Nanobody variants against the ribosomal silencing factor RsfS

The target was the ribosomal silencing factor RsfS from Pseudomonadota: MNLDAAKAKTVISPDELHALIMTSLDEDKGEEIVSIPLAGKTSIADYMVVASGRSSRQVASMAQKMVERIKKAGRSAKVEGLTNADWVLVDAEDVIVHIFRPEVRTFYNLERMWSFGEDEKA

The starting nanobody, numbered sequentially along its chain, was: QLQLQESGPGLVKPSETLSLTCTVSGGSVSSTDYIWGWIRQPPGKGLEWIGIINHRGIDNYNPSLENRVTISVDTSKNQFSLKLSSVTAADTAVYYCARGKHLRIIGARYREDYRGQGTLVTVSS

Predicted complex (target, then binder):
């Protein structure tokens, strides 16, 4: 499965994709970045990542740059919610990313749905 | 083969509690891949999500309804239910139980991938 650069795009693994996504969020000044490994919890993705942006413009920018970086790495991503950008979903198949304005994030509390240690806080 | 079947009274008096049950066949409410939810369509209006619940019983409700809504799961009967308290004529609607893919559709962005046939509930004195 070794591909040279002249023949095909480099295909990165799910763990490499996850690392790319985490780096993308950090470089774009994402806040409160949380990664939840999904092994043993569900089979529909390997990771869920949640992050915040300070404004709708930053949320949209982080999502758009992430999609560009994912595509440059040879993977695909679908994006939803860019118009209002108070909650954007980036669906990269193996990694599912939710980017929020902070008040929207608190309201929906997605981490509660998947955090096995946070049942006691809710 | 997946089937979602709503059941419950079609007529509810104002101020009382609307109570519906969704029976799931061809699938499991305990699945970690799906979330289960209730949506409704008032006459002449669009679909409105009510709330969702996951396999662990963790729920999330539409903010406009959350003070009046309870969704619960009965894994032994493969069912989930809706209770909406203190109903008014504004709660008259076709109510649907639904399934959605977990992680991709949660809360205000709930988009079901399968929806039951729906049941009309009329709130009338």
């Amino acid at each position: 499965m070794n591909l040279d650069a002249a023949k095909a795009k480099t295909v990165i693994s799910p763990d490499e994709l996850h690392a790319l996504i985490m780096t993308s969020l950090d470089e774009d000044k994402g806040e409160e970045i949380v990664s939840i490994p999904l092994a043993g919890k569900t089979s529909i993705a390997d990771y869920m990542v949640v992050a915040s942006g300070r404004s709708s413009r930053q949320v949209a920018s982080m999502a758009q740059k992430m999609v560009e970086r994912i595509k440059k790495a040879g993977r695909s991503a679908k994006v939803e919610g860019l118009t209002n950008a108070d909650w954007v979903l980036v669906d990269a198949e193996d990694v599912i990313v939710h980017i929020f304005r902070p008040e929207v994030r608190t309201f929906y509390n997605l981490e509660r749905m998947w955090s096995f240690g946070e049942d006691e806080k809710a | 083969q997946l089937q979602l079947q709503e059941s419950g009274p079609g007529l509810v008096k104002p101020s009382e509690t609307l109570s519906l049950t969704c029976t799931v066949s061809g699938g499991s409410v305990s699945s970690t891949d799906y979330i289960w939810g209730w949506i409704r369509q008032p006459p002449g209006k669009g679909l409105e999500w009510i709330g969702i619940i996951n396999h662990r019983g963790i729920d999330n409700y539409n903010p406009s309804l959350e003070n009046r809504v309870t969704i619960s799961v009965d894994t032994s009967k493969n069912q989930f239910s809706l209770k909406l308290s203190s109903v008014t004529a504004a709660d008259t609607a076709v109510y649907y139980c639904a399934r959605g893919k977990h992680l991709r559709i949660i809360g205000a962005r709930y988009r079901e991938d399968y929806r039951g046939q729906g049941t009309l509930v009329t709130v009338s004195s």

Every structure and every change in binding described here was predicted by computation, and none was measured.

1. The first design combined N54V and R56Q in CDR2, and it underperformed its parent, the starting nanobody, in silico. N54 had hydrogen-bonded to the backbone of target M113, while R56 had rested against target F116. Valine cannot make that side-chain bond, which may have mattered, but the model found no reliable pose and neither mutation was tested alone.

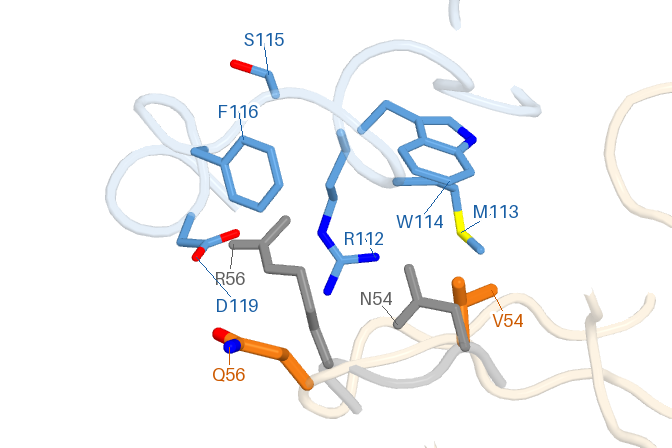
N54V and R56Q overlaid on the parent's pose near target M113 and F116, with old side chains gray, new ones orange and target residues blue. In every panel, a dashed line is a polar contact in that particular model; a bond that most other predictions lack is treated as absent in the text.

2. G107I, in CDR3, was computed to be neutral. Where glycine had only grazed target Y108, isoleucine lay against target W87 and L110. Other CDR3 contacts formed too, while binder D33 lost its hydrogen bond to the backbone of target S43. The added hydrophobic contact brought no clear benefit, and the starting nanobody remained the parent.

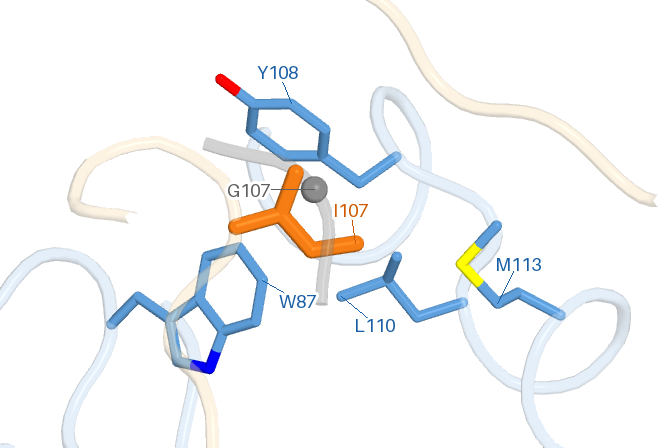
G107I beside target W87, Y108, L110 and M113.

3. Pairing D33S in CDR1 with A108S in CDR3 gave a predicted loss. D33 had hydrogen-bonded to T42 and S43 in a target loop and touched the adjacent I44, whereas A108 had merely brushed target W87 and Y108. The shorter, uncharged serine might have held that loop less well, although the paired mutations and an uncertain pose left the cause open.

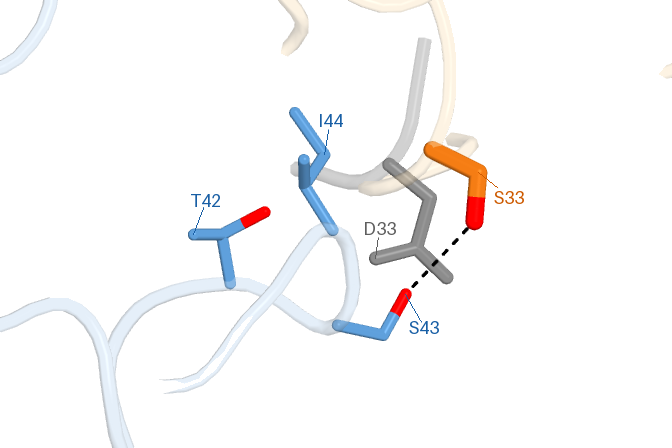
D33S with target T42, S43 and I44.

4. A108P, in CDR3, outperformed the parent in silico. Alanine's glancing contact with target W87 and Y108 gave way to proline packed against Y108, a helix residue. Proline rings sit well against aromatic side chains, and the restricted backbone may also have steadied CDR3. This design became the parent.

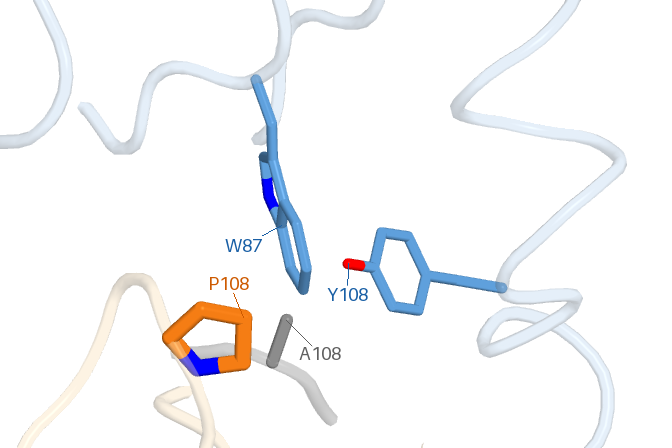
A108P next to target W87 and Y108.

5. H102R, also in CDR3, was computed to be strongly unfavorable. Histidine had nestled against target W114 and F116, and the arginine variant could not be placed with confidence. A long, positively charged side chain was plausibly hard to accommodate beside these aromatic rings.

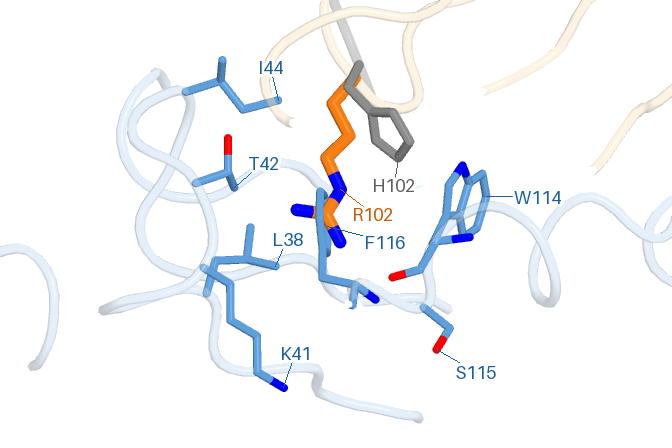
H102R superimposed on the parent's pose, near target I44, W114 and F116.

6. The CDR3 mutation R109L produced neither a predicted gain nor a loss. Arginine had formed a salt bridge with target D86, contacted target G81 and W87, and hydrogen-bonded to the latter's backbone. Leucine made no lasting contact, and binder T32 lost a backbone hydrogen bond to target T42. These interactions seemed dispensable, but the mutation was not kept.

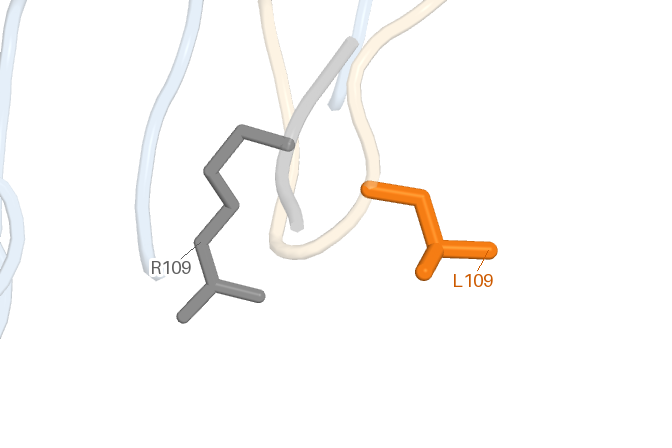
R109L with the parent overlaid on the new pose and no target residue near enough to show.

7. With D33G in CDR1 came a large predicted loss. Glycine removed the side chain that had bonded to target T42 and S43 and leaned on I44, and no dependable pose emerged. Together with the third design, this single mutation suggested that the aspartate anchored CDR1 by accepting hydrogen bonds from the target loop.

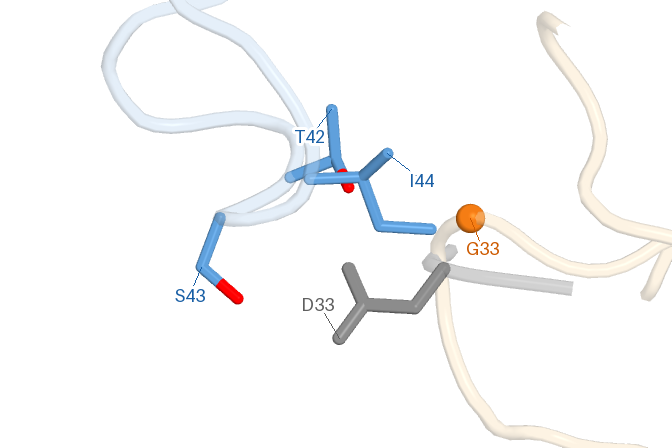
D33G alongside target T42, S43 and I44.

8. Y110G, in CDR3, was computed to be favorable. Tyrosine had hydrogen-bonded to target W87 and H98 and packed against both and L89, whereas glycine only skimmed target W87 and Y108. The binder shifted, bringing its framework residues W49 and N62 onto target F107, and its R104 traded a salt bridge with target D91 for one with E80. Contacts from binder D33 to target S43 and from binder H102 to target F116 disappeared. Removing the ring may have let the whole nanobody settle better, and Y110G was carried forward with A108P.

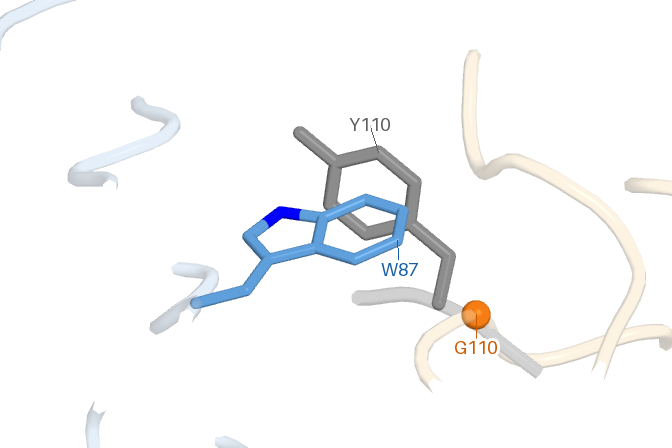
Y110G near target W87, with the parent superimposed on the new pose.

9. At the same position, G110I underperformed the new parent in silico. Isoleucine found no stable partner in place of glycine's light contacts, and the pose moved again. Binder R104 regained target D91, but binder W49 left target F107, binder N54 stopped packing against target M113, and binder D59 lost its salt bridge to target R112. Glycine's small size or backbone freedom appeared to suit this position best.

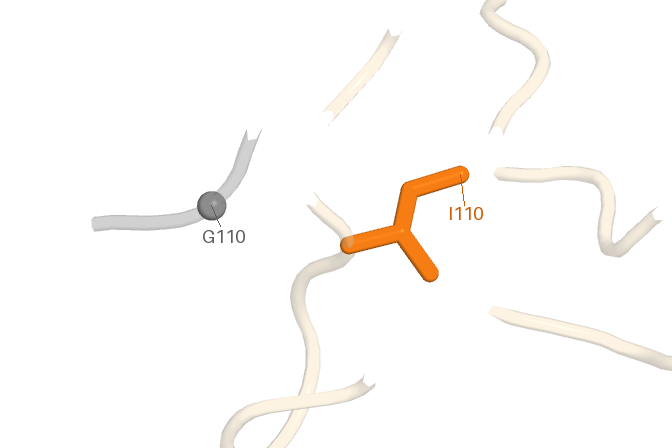
G110I with the parent laid over the new pose and no target residue in drawing range.

10. I105G, in CDR3, led to a predicted loss. Isoleucine had covered a hydrophobic patch formed by target W87, Y108 and L110, which glycine hardly reached. Binder R109 also came off target Y108, and new polar contacts from binder R104 and R111 evidently did not compensate. The cost could have come from lost packing or from a floppier loop.

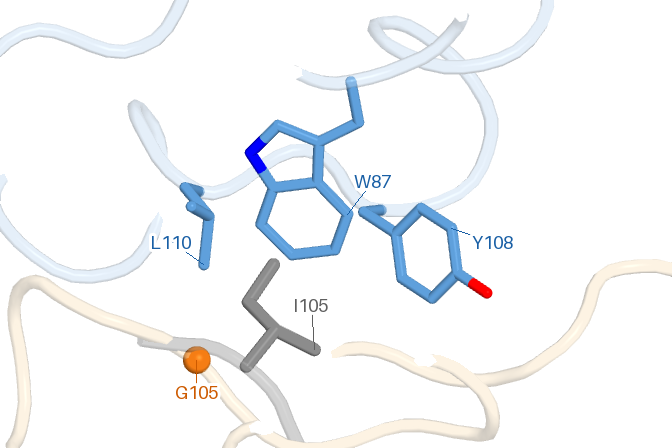
I105G facing target W87, Y108 and L110.

11. The design carrying D33Y in CDR1 and L103H in CDR3 underperformed by a wide margin in silico. Tyrosine lost the aspartate's hydrogen bond to target T42 and scarcely met I44. Leucine had packed against target M48 and W114, but the more polar histidine lay against target L89 instead. Framework contacts with target F107 and Y108 were also lost. Two anchoring points seemed to have been disturbed, though their shares could not be separated.

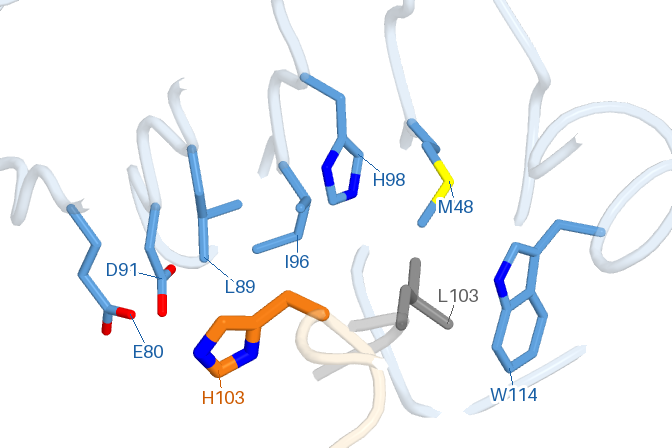
L103H among target M48, L89, I96, H98 and W114.

12. I105Y, in CDR3, was computed to be unfavorable. Despite its size, tyrosine kept none of isoleucine's steady contacts with target W87, Y108 and L110. Binder D33 lost its bond to target T42, and binder R109 its contact with target Y108. As with glycine, a very different side-chain shape may have unsettled the loop.

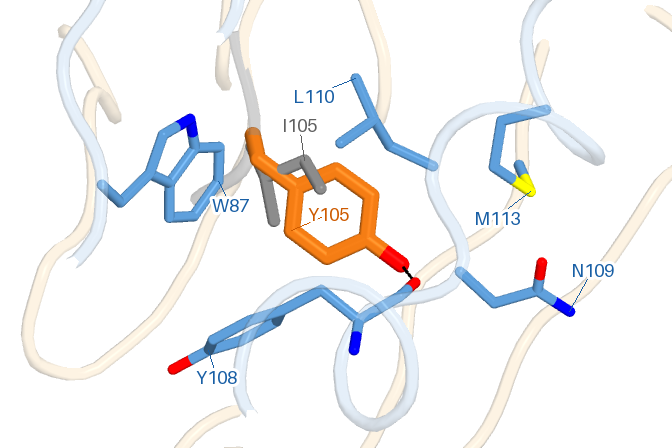
I105Y in the vicinity of target W87, Y108 and L110.

13. I52V, in CDR2, performed on a par with the parent in silico. Both side chains rested on target M113, so the extra carbon of isoleucine apparently mattered little. The parent kept I52.

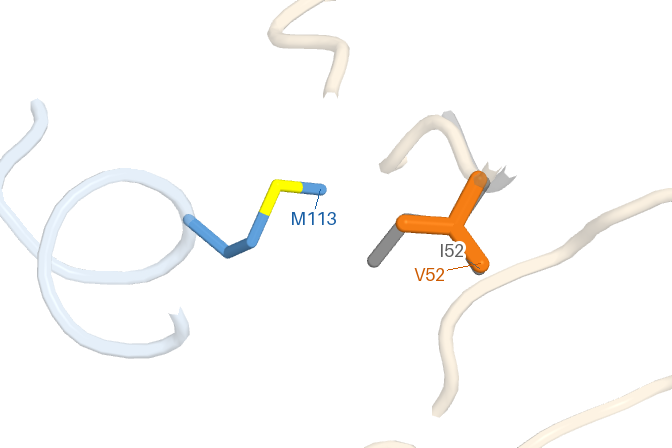
I52V beside target M113.

14. Two CDR2 mutations, I58E and N60W, together caused a large predicted loss. I58 had lain across target R112, M113 and F116, and N60 had hydrogen-bonded to the backbone of target Y108. The variant had no trustworthy pose. A charge on a largely nonpolar surface, a bulky ring replacing a small hydrogen-bonding group, or both could have been responsible.

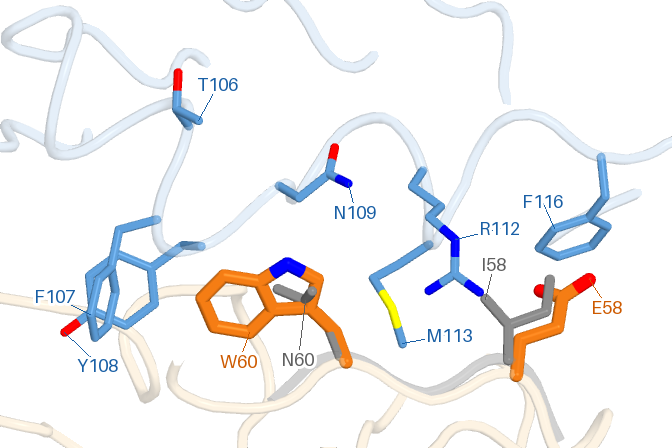
I58E and N60W placed on the parent's pose near target Y108, R112, M113 and F116.

15. R56K in CDR2 and I105V in CDR3 were jointly computed to be neutral, and neither was retained. Lysine preserved the contact with target F116 but not arginine's salt bridge to target E120. Valine had no persistent contact with the patch around target W87. Lost packing alone therefore seemed a poor explanation for the glycine and tyrosine results at binder position 105; a branched aliphatic residue may instead have supported the loop's shape.

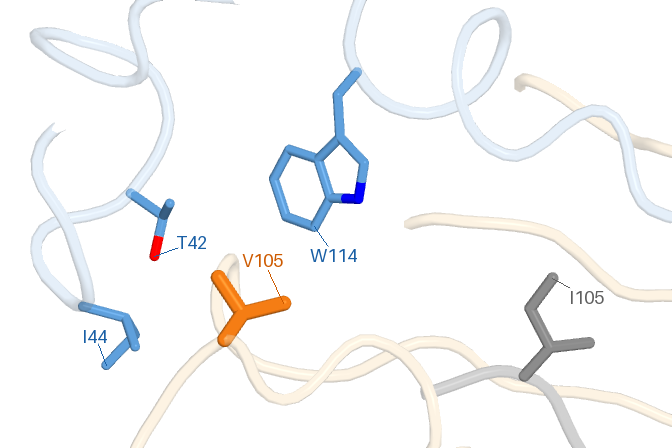
I105V with target T42, I44 and W114, the parent overlaid on the new pose.

16. H102A and R109Q, both in CDR3, delivered a large predicted gain. Histidine had contacted target I44 in this parent, whereas alanine tucked against target T42 and W114. Glutamine stayed on target W87 but gave up arginine's salt bridge to D86 and its packing against V104 and Y108. Elsewhere, binder D33 recovered its bond to target S43, binder N60 reached target M113, and binder R104 added a salt bridge to target D91. A smaller residue at 102 may have allowed a closer fit, but neither mutation was isolated. Both were kept.

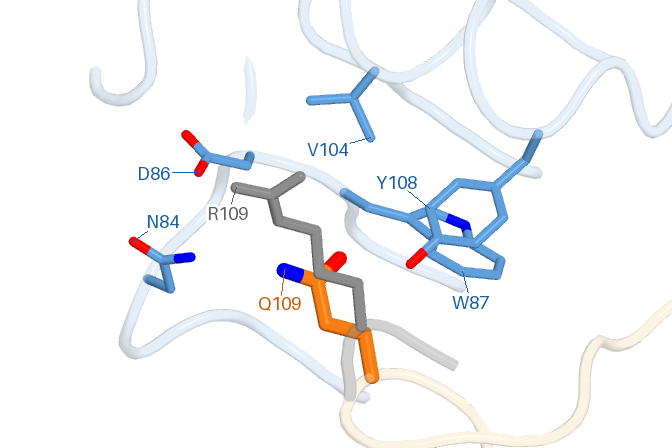
R109Q near target D86, W87, V104 and Y108.

That design was the best overall. With H102A, A108P, R109Q and Y110G, it far outperformed the starting nanobody in silico, and its interface was modelled with moderate confidence.

Its sequence was: QLQLQESGPGLVKPSETLSLTCTVSGGSVSSTDYIWGWIRQPPGKGLEWIGIINHRGIDNYNPSLENRVTISVDTSKNQFSLKLSSVTAADTAVYYCARGKALRIIGPQGREDYRGQGTLVTVSS

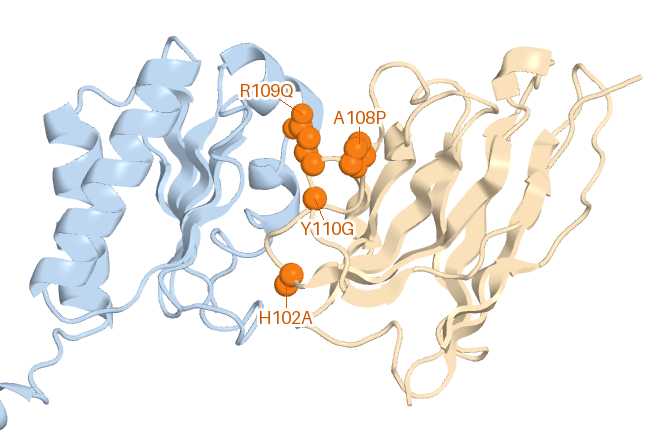
The whole final complex, with RsfS pale blue, the nanobody pale orange and the side chains that differ from the start as orange spheres.

The predictions favored a binder that engaged RsfS through all three CDRs. In CDR1, they favored aspartate at 33, hydrogen-bonded to target T42 and S43. In CDR2, the best design placed aliphatic residues at 52 and 58 on target M113, used asparagines at 54 and 60 to bond to the target backbone, and paired D59 with target R112. Framework W49, N62 and P63 covered target F107. In CDR3, L103 occupied a hydrophobic site lined by target L38, I44, M48, I96 and W114, while binder R104 and R111 met the acidic patch of target E80 and D91. Several of these roles rested only on modelled contacts or paired mutations.

Around those anchors, the predictions favored isoleucine or valine at binder position 105, proline at 108, glycine at 110, and alanine at 102 together with glutamine at 109. They disfavored replacing D33, arginine at 102, glycine or tyrosine at 105, and bulk at 110, as well as the pairs N54V with R56Q, D33Y with L103H, and I58E with N60W. Overall, they appeared to favor a CDR3 that let the whole interface fit over one that simply added local contacts.